# Editing an antibody Fv against a Staphylococcus XRE family transcriptional regulator

Target: MNGINDVKKTLQLLLESDITSYQIEKETRVSRAKIGRLRNGKNKIEDLTLDTAEKLYNYQKELEKDESKD

Starting Fv, numbered sequentially along each chain: VH: EVQLVESGGGLVQPGGSLRLSCAASGFTSSKYAIHWVRQAPGKGLEWVAVVSSDGSEINYADSVKGRFTISADTSKNTAYLQMNSLRAEDTAVYYCSRSRLHVITRLDYWGQGTLVTVSS VL: DIQMTQSPSSLSASVGDRVTITCRASQDIEYALAWYQQKPGKAPKLLIYSASKLQSGVPSRFSGSRSGTDFTLTISSLQPEDFATYYCQQLDAEEFVVTFGQGTKVEIK

In silico complex, binder last:
Amino acid sequence: MNGINDVKKTLQLLLESDITSYQIEKETRVSRAKIGRLRNGKNKIEDLTLDTAEKLYNYQKELEKDESKD
Amino acid sequence: EVQLVESGGGLVQPGGSLRLSCAASGFTSSKYAIHWVRQAPGKGLEWVAVVSSDGSEINYADSVKGRFTISADTSKNTAYLQMNSLRAEDTAVYYCSRSRLHVITRLDYWGQGTLVTVSS
Amino acid sequence: DIQMTQSPSSLSASVGDRVTITCRASQDIEYALAWYQQKPGKAPKLLIYSASKLQSGVPSRFSGSRSGTDFTLTISSLQPEDFATYYCQQLDAEEFVVTFGQGTKVEIK
Repeated sequence: MNGINDVKKTLQLLLESDITSYQIEKETRVSRAKIGRLRNGKNKIEDLTLDTAEKLYNYQKELEKDESKD
Repeated sequence: EVQLVESGGGLVQPGGSLRLSCAASGFTSSKYAIHWVRQAPGKGLEWVAVVSSDGSEINYADSVKGRFTISADTSKNTAYLQMNSLRAEDTAVYYCSRSRLHVITRLDYWGQGTLVTVSS
Repeated sequence: DIQMTQSPSSLSASVGDRVTITCRASQDIEYALAWYQQKPGKAPKLLIYSASKLQSGVPSRFSGSRSGTDFTLTISSLQPEDFATYYCQQLDAEEFVVTFGQGTKVEIK
């Protein structure tokens, strides 16, 4: 239950970031078209497959880990 | 603390060459990029070039392509800008700045700048 | 090639005024826009990233917003230390190219 909220919050941080959909695709292999639809509100985080959500989640967690080092 | 220190600026004649250095310290992330941004006297900021910390991603502004070469030395945490065929319009303060590789639009740390003067 | 059109090029204002500076991108850049402040003789300082997120240590009187390809920096109540030149900056990630707006000089009236 709290784990699902953590996933949603984490993905929302990535979607609201200044990382372009091109860069996200390059690092996660999630298509930039899919990222674009999430950012424009045409698709919802809740409707992602677990595989897609995991790829995006792990990427955002890597970014957070690197930021904490600085 | 994060620090960026530029060096290598000076006076050079048109057609000459100069090499700038950007020594970075205070961070251990291997996923960052170093940018050179210049500012001619009384003018705005002009982005010049970028190199990823591993040297694998490089690009240049059109105004310097073919004349400038950016590189990174990961062992020294230092980026270099080799400037060849210098012109009067290359006269500027040259800043280096850091971004994380994935957020290149976020230049969060800047050096103090080094002055390059190209004059006869 | 993405062009950034920053306006105005200069403005005069008094302490306490609300100041608004605009950048327009020639094509969609999503949230990949930052705002910088630069005082004479100093390096630029990051104020806003991701179009609207405030950098750590920056006063809350600074804010940023996005409407499509139009981006706005707002200073809600101008302070004496805010007289400076402001730049927007974007990334074209496909071309791996960074572009600054031409700057807006904010001067004391």

Every structure and binding effect described here is a computational prediction, not a measurement.

## VH Arg98→Tyr and VH Arg100→Gly

Together, VH Arg98→Tyr and Arg100→Gly reduce predicted binding. Both CDR-H3 arginines form salt bridges with target Asp70, and Arg100 also lies against Asp66 and Glu67, hydrogen-bonding to the Asp66 backbone. The variant cannot be placed reliably. Removing positive charge from this acidic patch is the likely cost, though the two edits cannot be separated.

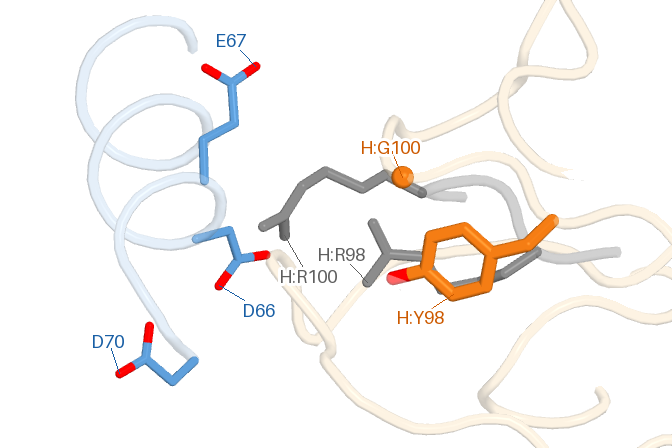
VH Arg98→Tyr and Arg100→Gly by target Asp66, Glu67 and Asp70, with old side chains gray, new ones orange and target residues blue. These views use one predicted model apiece and draw its polar contacts as dashes; only those that persist from model to model count as bonds in the text.

## VH His102→Tyr and VL Ala32→His

With VH His102→Tyr and VL Ala32→His in the sequence, predicted affinity is lower. In the baseline, His102 hydrogen-bonds to target Gln23 and Tyr59 and rests against Glu27 and Leu63, while Ala32 grazes Asp18 and Thr20. Both replacements are larger, but without a trustworthy model of the complex we cannot blame either one.

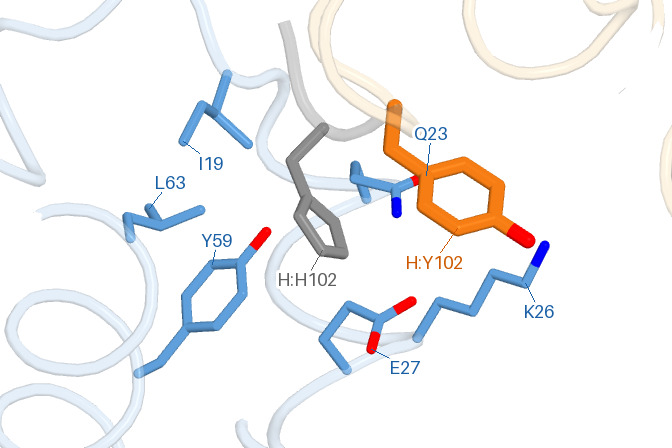
VH His102→Tyr, overlaid on the baseline pose, near target Gln23, Glu27, Tyr59 and Leu63.

## VH Val103→Asp

For VH Val103→Asp, the computed verdict is a loss. The valine sits against target Ile19, whereas the aspartate variant finds no dependable binding position. Target Asp18 and Glu67 are nearby, so an added carboxylate probably meets repulsion.

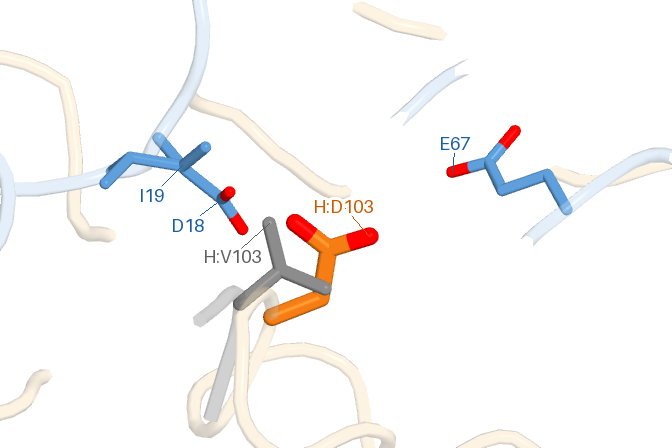
VH Val103→Asp near target Asp18, Ile19 and Glu67.

## VL Tyr31→Arg

Against the baseline, VL Tyr31→Arg ranks about equally for predicted binding. This CDR-L1 tyrosine only brushes target Leu15, Ser17, Asp18 and Arg39, and the arginine is just as loosely placed by Glu16, Ser17 and Asp18. It has acidic neighbours but forms no salt bridge.

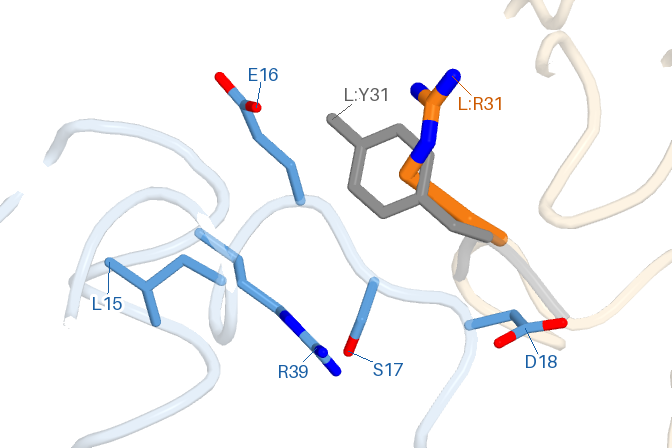
VL Tyr31→Arg beside target Glu16, Ser17, Asp18 and Arg39.

## VH Tyr32→Arg and VL Tyr49→Ser

What VH Tyr32→Arg and VL Tyr49→Ser do is boost predicted binding, and both enter the baseline. The CDR-H1 tyrosine has no stable contact, whereas the arginine bridges to target Asp66 and Asp70 and hydrogen-bonds to the Asp66 backbone. VL position 49, in the framework, skims Asp18 either way. The gain comes despite VH Asp108 now approaching the like charge of Asp70. The salt bridges are a plausible cause, but this variant does not isolate them.

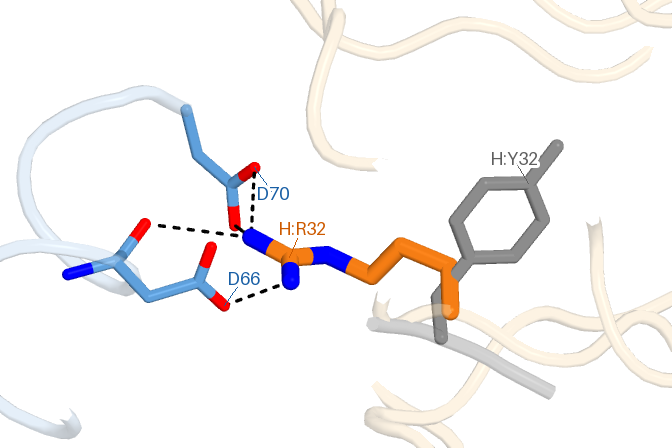
VH Tyr32→Arg with target Asp66 and Asp70.

## VH Ile104→Arg

Once VH Ile104→Arg is in place, predicted affinity is higher, so it is carried forward. The contacts do not explain why. The CDR-H3 isoleucine makes no lasting contact, the arginine merely sits near the like-charged target Lys26, and VH His102 loses its packing against Gln23.

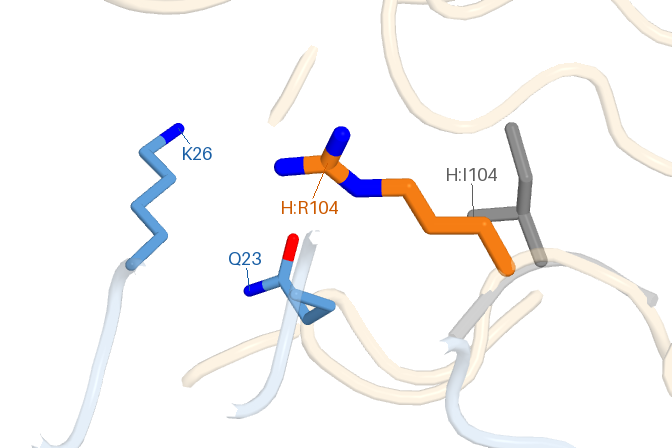
VH Ile104→Arg near target Gln23 and Lys26.

## VL Ala93→Leu

VL Ala93→Leu comes out as a predicted loss. The CDR-L3 alanine rests on target Thr20, and leucine extends that contact to Tyr22 and Gln23. VH Ser29 also gains a hydrogen bond to Asp66. Nothing here accounts for the drop, and touching more of the target is evidently not enough.

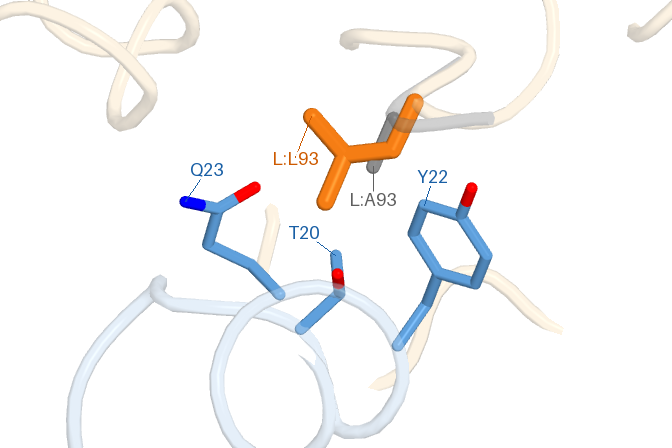
VL Ala93→Leu against target Thr20, Tyr22 and Gln23.

## VL Ala32→Thr

The VL Ala32→Thr variant ranks below the baseline for predicted binding. Alanine hardly reaches target Asp18 and Thr20. Threonine presses on Asp18, and nearby VL Glu30 loses its packing on Thr20. A branched side chain may crowd this target loop, which would also fit the earlier variant carrying histidine here.

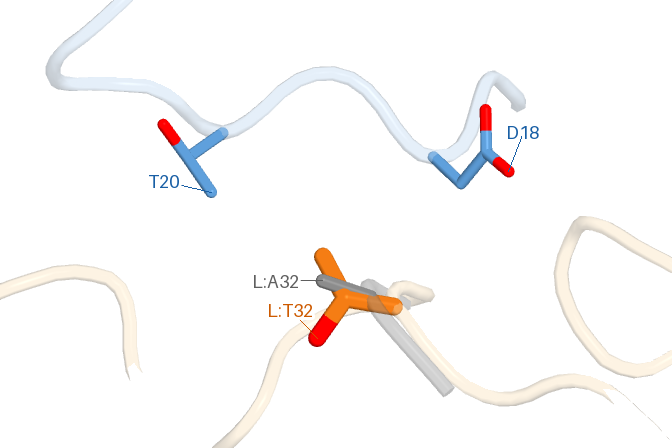
VL Ala32→Thr by target Asp18 and Thr20.

## VH Val103→Ser

VH Val103→Ser strengthens predicted binding and joins the baseline. It trades packing on target Ile19 for a hydrogen bond to Asp18. A neutral hydroxyl can donate to that carboxylate, where the aspartate tried earlier would be expected to repel it.

Other contacts shift too and may contribute. VH Thr28 bonds to the target Lys69 backbone and VH Lys31 settles against Asp66, while VH Arg100 gives up a salt bridge to Asp66. VH His102 packs against Gln23 instead of Leu63.

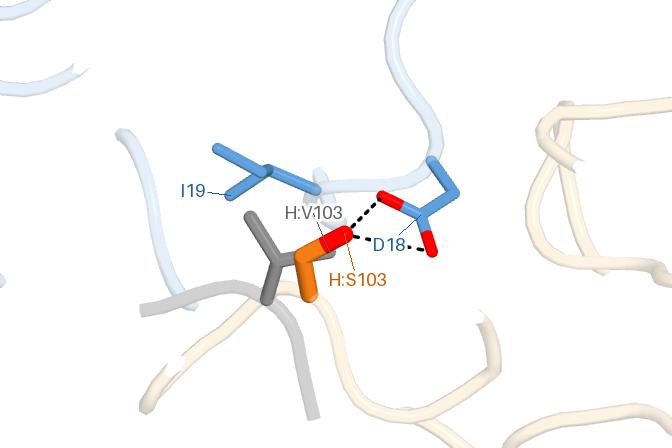
VH Val103→Ser beside target Asp18 and Ile19.

## VL Leu91→Thr

With VL Leu91→Thr, predicted affinity is essentially unchanged, and the baseline stays. Leucine only grazes target Thr20 and threonine makes no steady contact, so there seems to be little to lose.

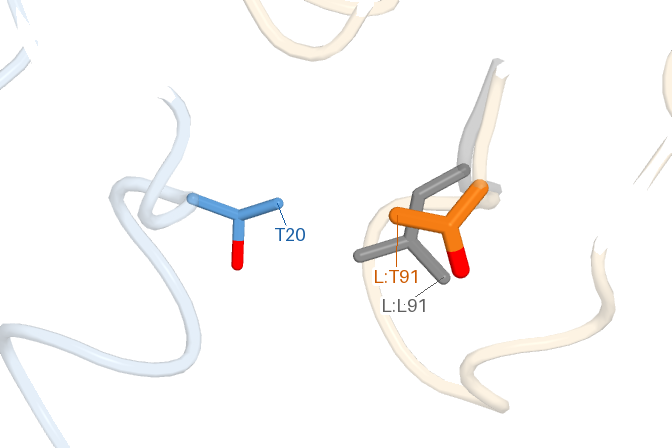
VL Leu91→Thr near target Thr20.

## VH His102→Tyr and VL Ala93→Trp

For VH His102→Tyr with VL Ala93→Trp, the computed verdict is neutral, and neither is kept. Tyrosine abandons the histidine's hydrogen bond and packing with target Gln23, lying instead against Ile19, Leu63 and Asp66 and hydrogen-bonding to Asp66. Tryptophan retains Thr20 and adds target Tyr22 and Arg32. Both large rings can be accommodated here, though their effects might cancel.

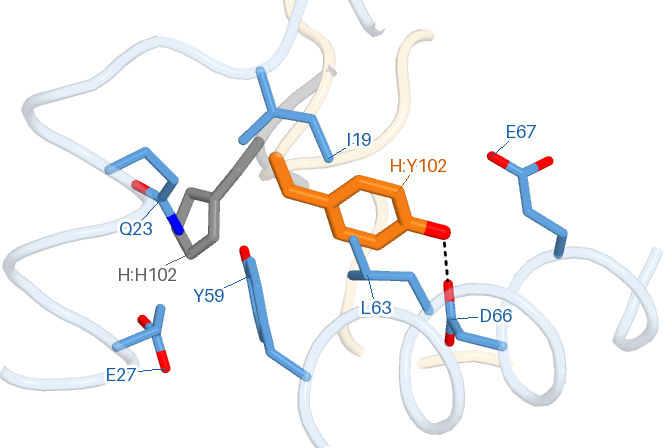
VH His102→Tyr among target Ile19, Gln23, Leu63 and Asp66.

## VH Thr105→Arg

Compared with the baseline, VH Thr105→Arg ranks lower for predicted binding. Threonine hydrogen-bonds to target Asp18. Arginine does so through its backbone, bonds to Thr20 and packs against both. VH Arg104 and Arg106 gain salt bridges to Glu67 and Asp18 respectively, but Ser103 loses its bond to Asp18 and His102 keeps only a backbone bond to Gln23. The long side chain seems to disturb a well-fitted CDR-H3.

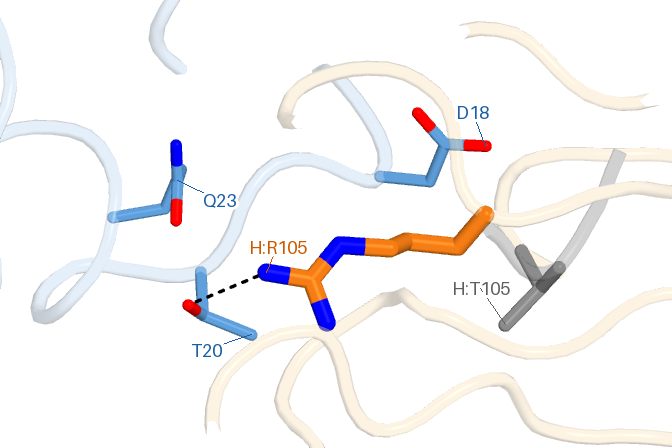
VH Thr105→Arg by target Asp18, Thr20 and Gln23.

## VL Ala93→Pro

VL Ala93→Pro leaves predicted binding about as it was and is not adopted. Proline sits on target Thr20 just as alanine does, so the loop apparently tolerates its backbone constraint without profiting from it.

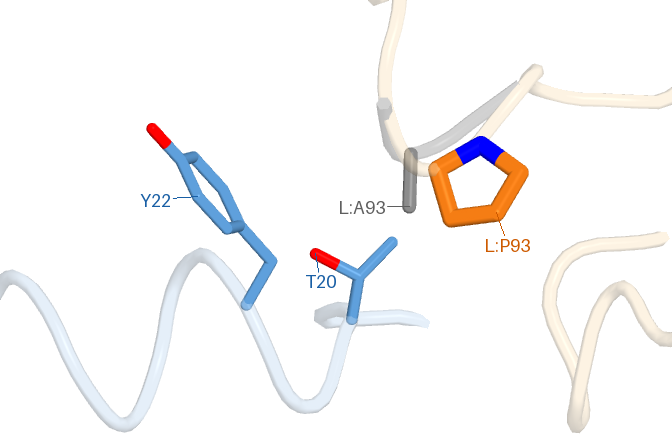
VL Ala93→Pro next to target Thr20 and Tyr22.

## VH Arg32→Ile

Once VH Arg32→Ile is introduced, predicted affinity falls. Isoleucine has no stable contact, so the arginine's salt bridges to target Asp66 and Asp70 vanish, along with its bond to the Asp66 backbone. New hydrogen bonds from the backbones of VH Ser29 and Ser30, and a salt bridge from VH Arg100 to Asp66, apparently cannot compensate.

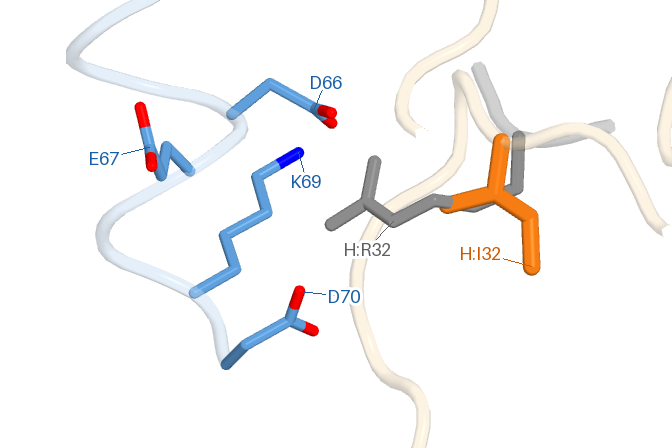
VH Arg32→Ile near target Asp66 and Asp70.

## VH Leu101→Asp and VH Thr105→Val

VH Leu101→Asp with Thr105→Val gives a computed loss. Position 101 has no consistent target contact before or after. Valine resembles threonine in shape and rests on target Asp18, but cannot hydrogen-bond to it through its side chain. Salt bridges appear elsewhere, including VH Lys31 to Glu62, while VL contacts with Glu16 and Ser17 lapse. The missing hydroxyl, the added negative charge, or both could be responsible.

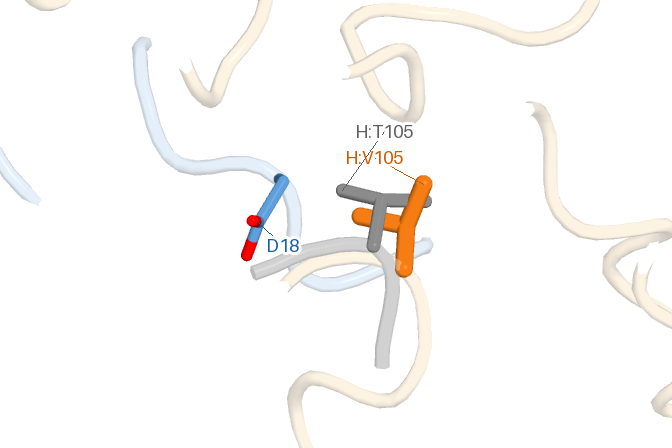
VH Thr105→Val against target Asp18.

## VH Arg32→Tyr

The VH Arg32→Tyr variant ranks far below the baseline for predicted binding. The restored tyrosine holds none of the arginine's contacts with target Asp66 and Asp70. Because VL Ser49 remains, this reversion isolates the arginine's contribution. Together with the isoleucine result, it argues that the position needs charge and hydrogen bonding rather than bulk.

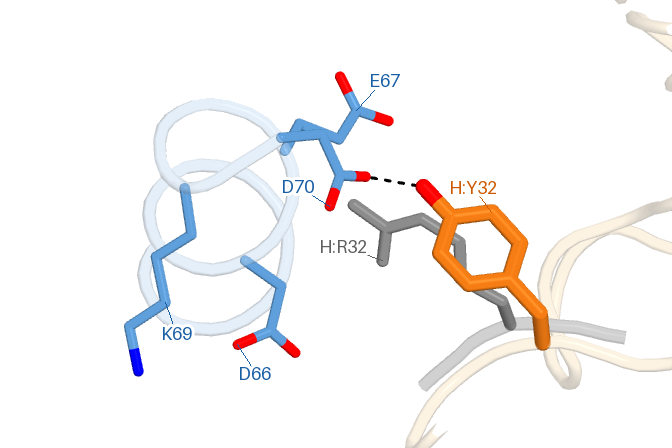
VH Arg32→Tyr near target Asp66 and Asp70.

## The final design

The best design carries VH Tyr32→Arg, Val103→Ser and Ile104→Arg, plus VL Tyr49→Ser. Its predicted binding is far better than that of the starting Fv, and its modelled interface is moderately confident.

Final Fv: VH: EVQLVESGGGLVQPGGSLRLSCAASGFTSSKRAIHWVRQAPGKGLEWVAVVSSDGSEINYADSVKGRFTISADTSKNTAYLQMNSLRAEDTAVYYCSRSRLHSRTRLDYWGQGTLVTVSS VL: DIQMTQSPSSLSASVGDRVTITCRASQDIEYALAWYQQKPGKAPKLLISSASKLQSGVPSRFSGSRSGTDFTLTISSLQPEDFATYYCQQLDAEEFVVTFGQGTKVEIK

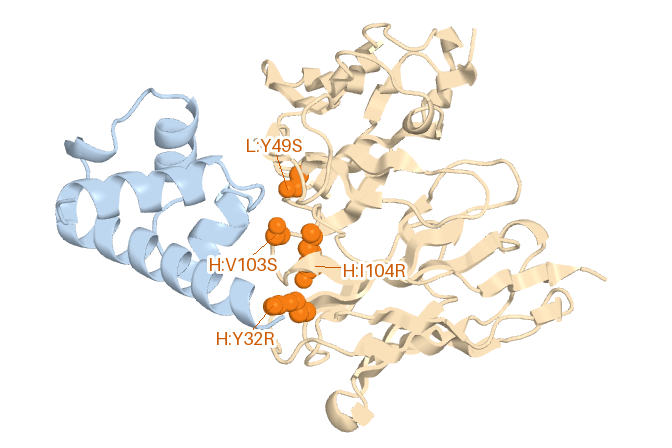
The final complex, with the target pale blue, the Fv pale orange and side chains that differ from the start as orange spheres.

## What this target wants from a binder

The predictions favor arginines facing the target's acidic C-terminal stretch of Asp66, Glu67 and Asp70. VH Arg32 is the best-supported case, joined by VH Arg98 and Arg100, which were tested only together, and the untested Arg106. VH Arg104 is also favored, for reasons the contacts leave unclear.

At target Asp18, they favor small neutral hydrogen-bond donors, namely VH Ser103 and Thr105, with the compact VL Ala32 alongside. VH His102 holds target Gln23, although tyrosine is tolerated in one pairing. VL Glu30 and Glu94 pair with target Arg39 and Arg32 respectively, but neither was varied. The edits tried at VL positions 31, 91 and 93 bring no predicted gain.

The models argue against removing the arginines from the acidic patch, placing a carboxylate at VH position 103, or enlarging VH position 105 or VL position 32. They also caution against assuming that extra contacts will raise predicted affinity.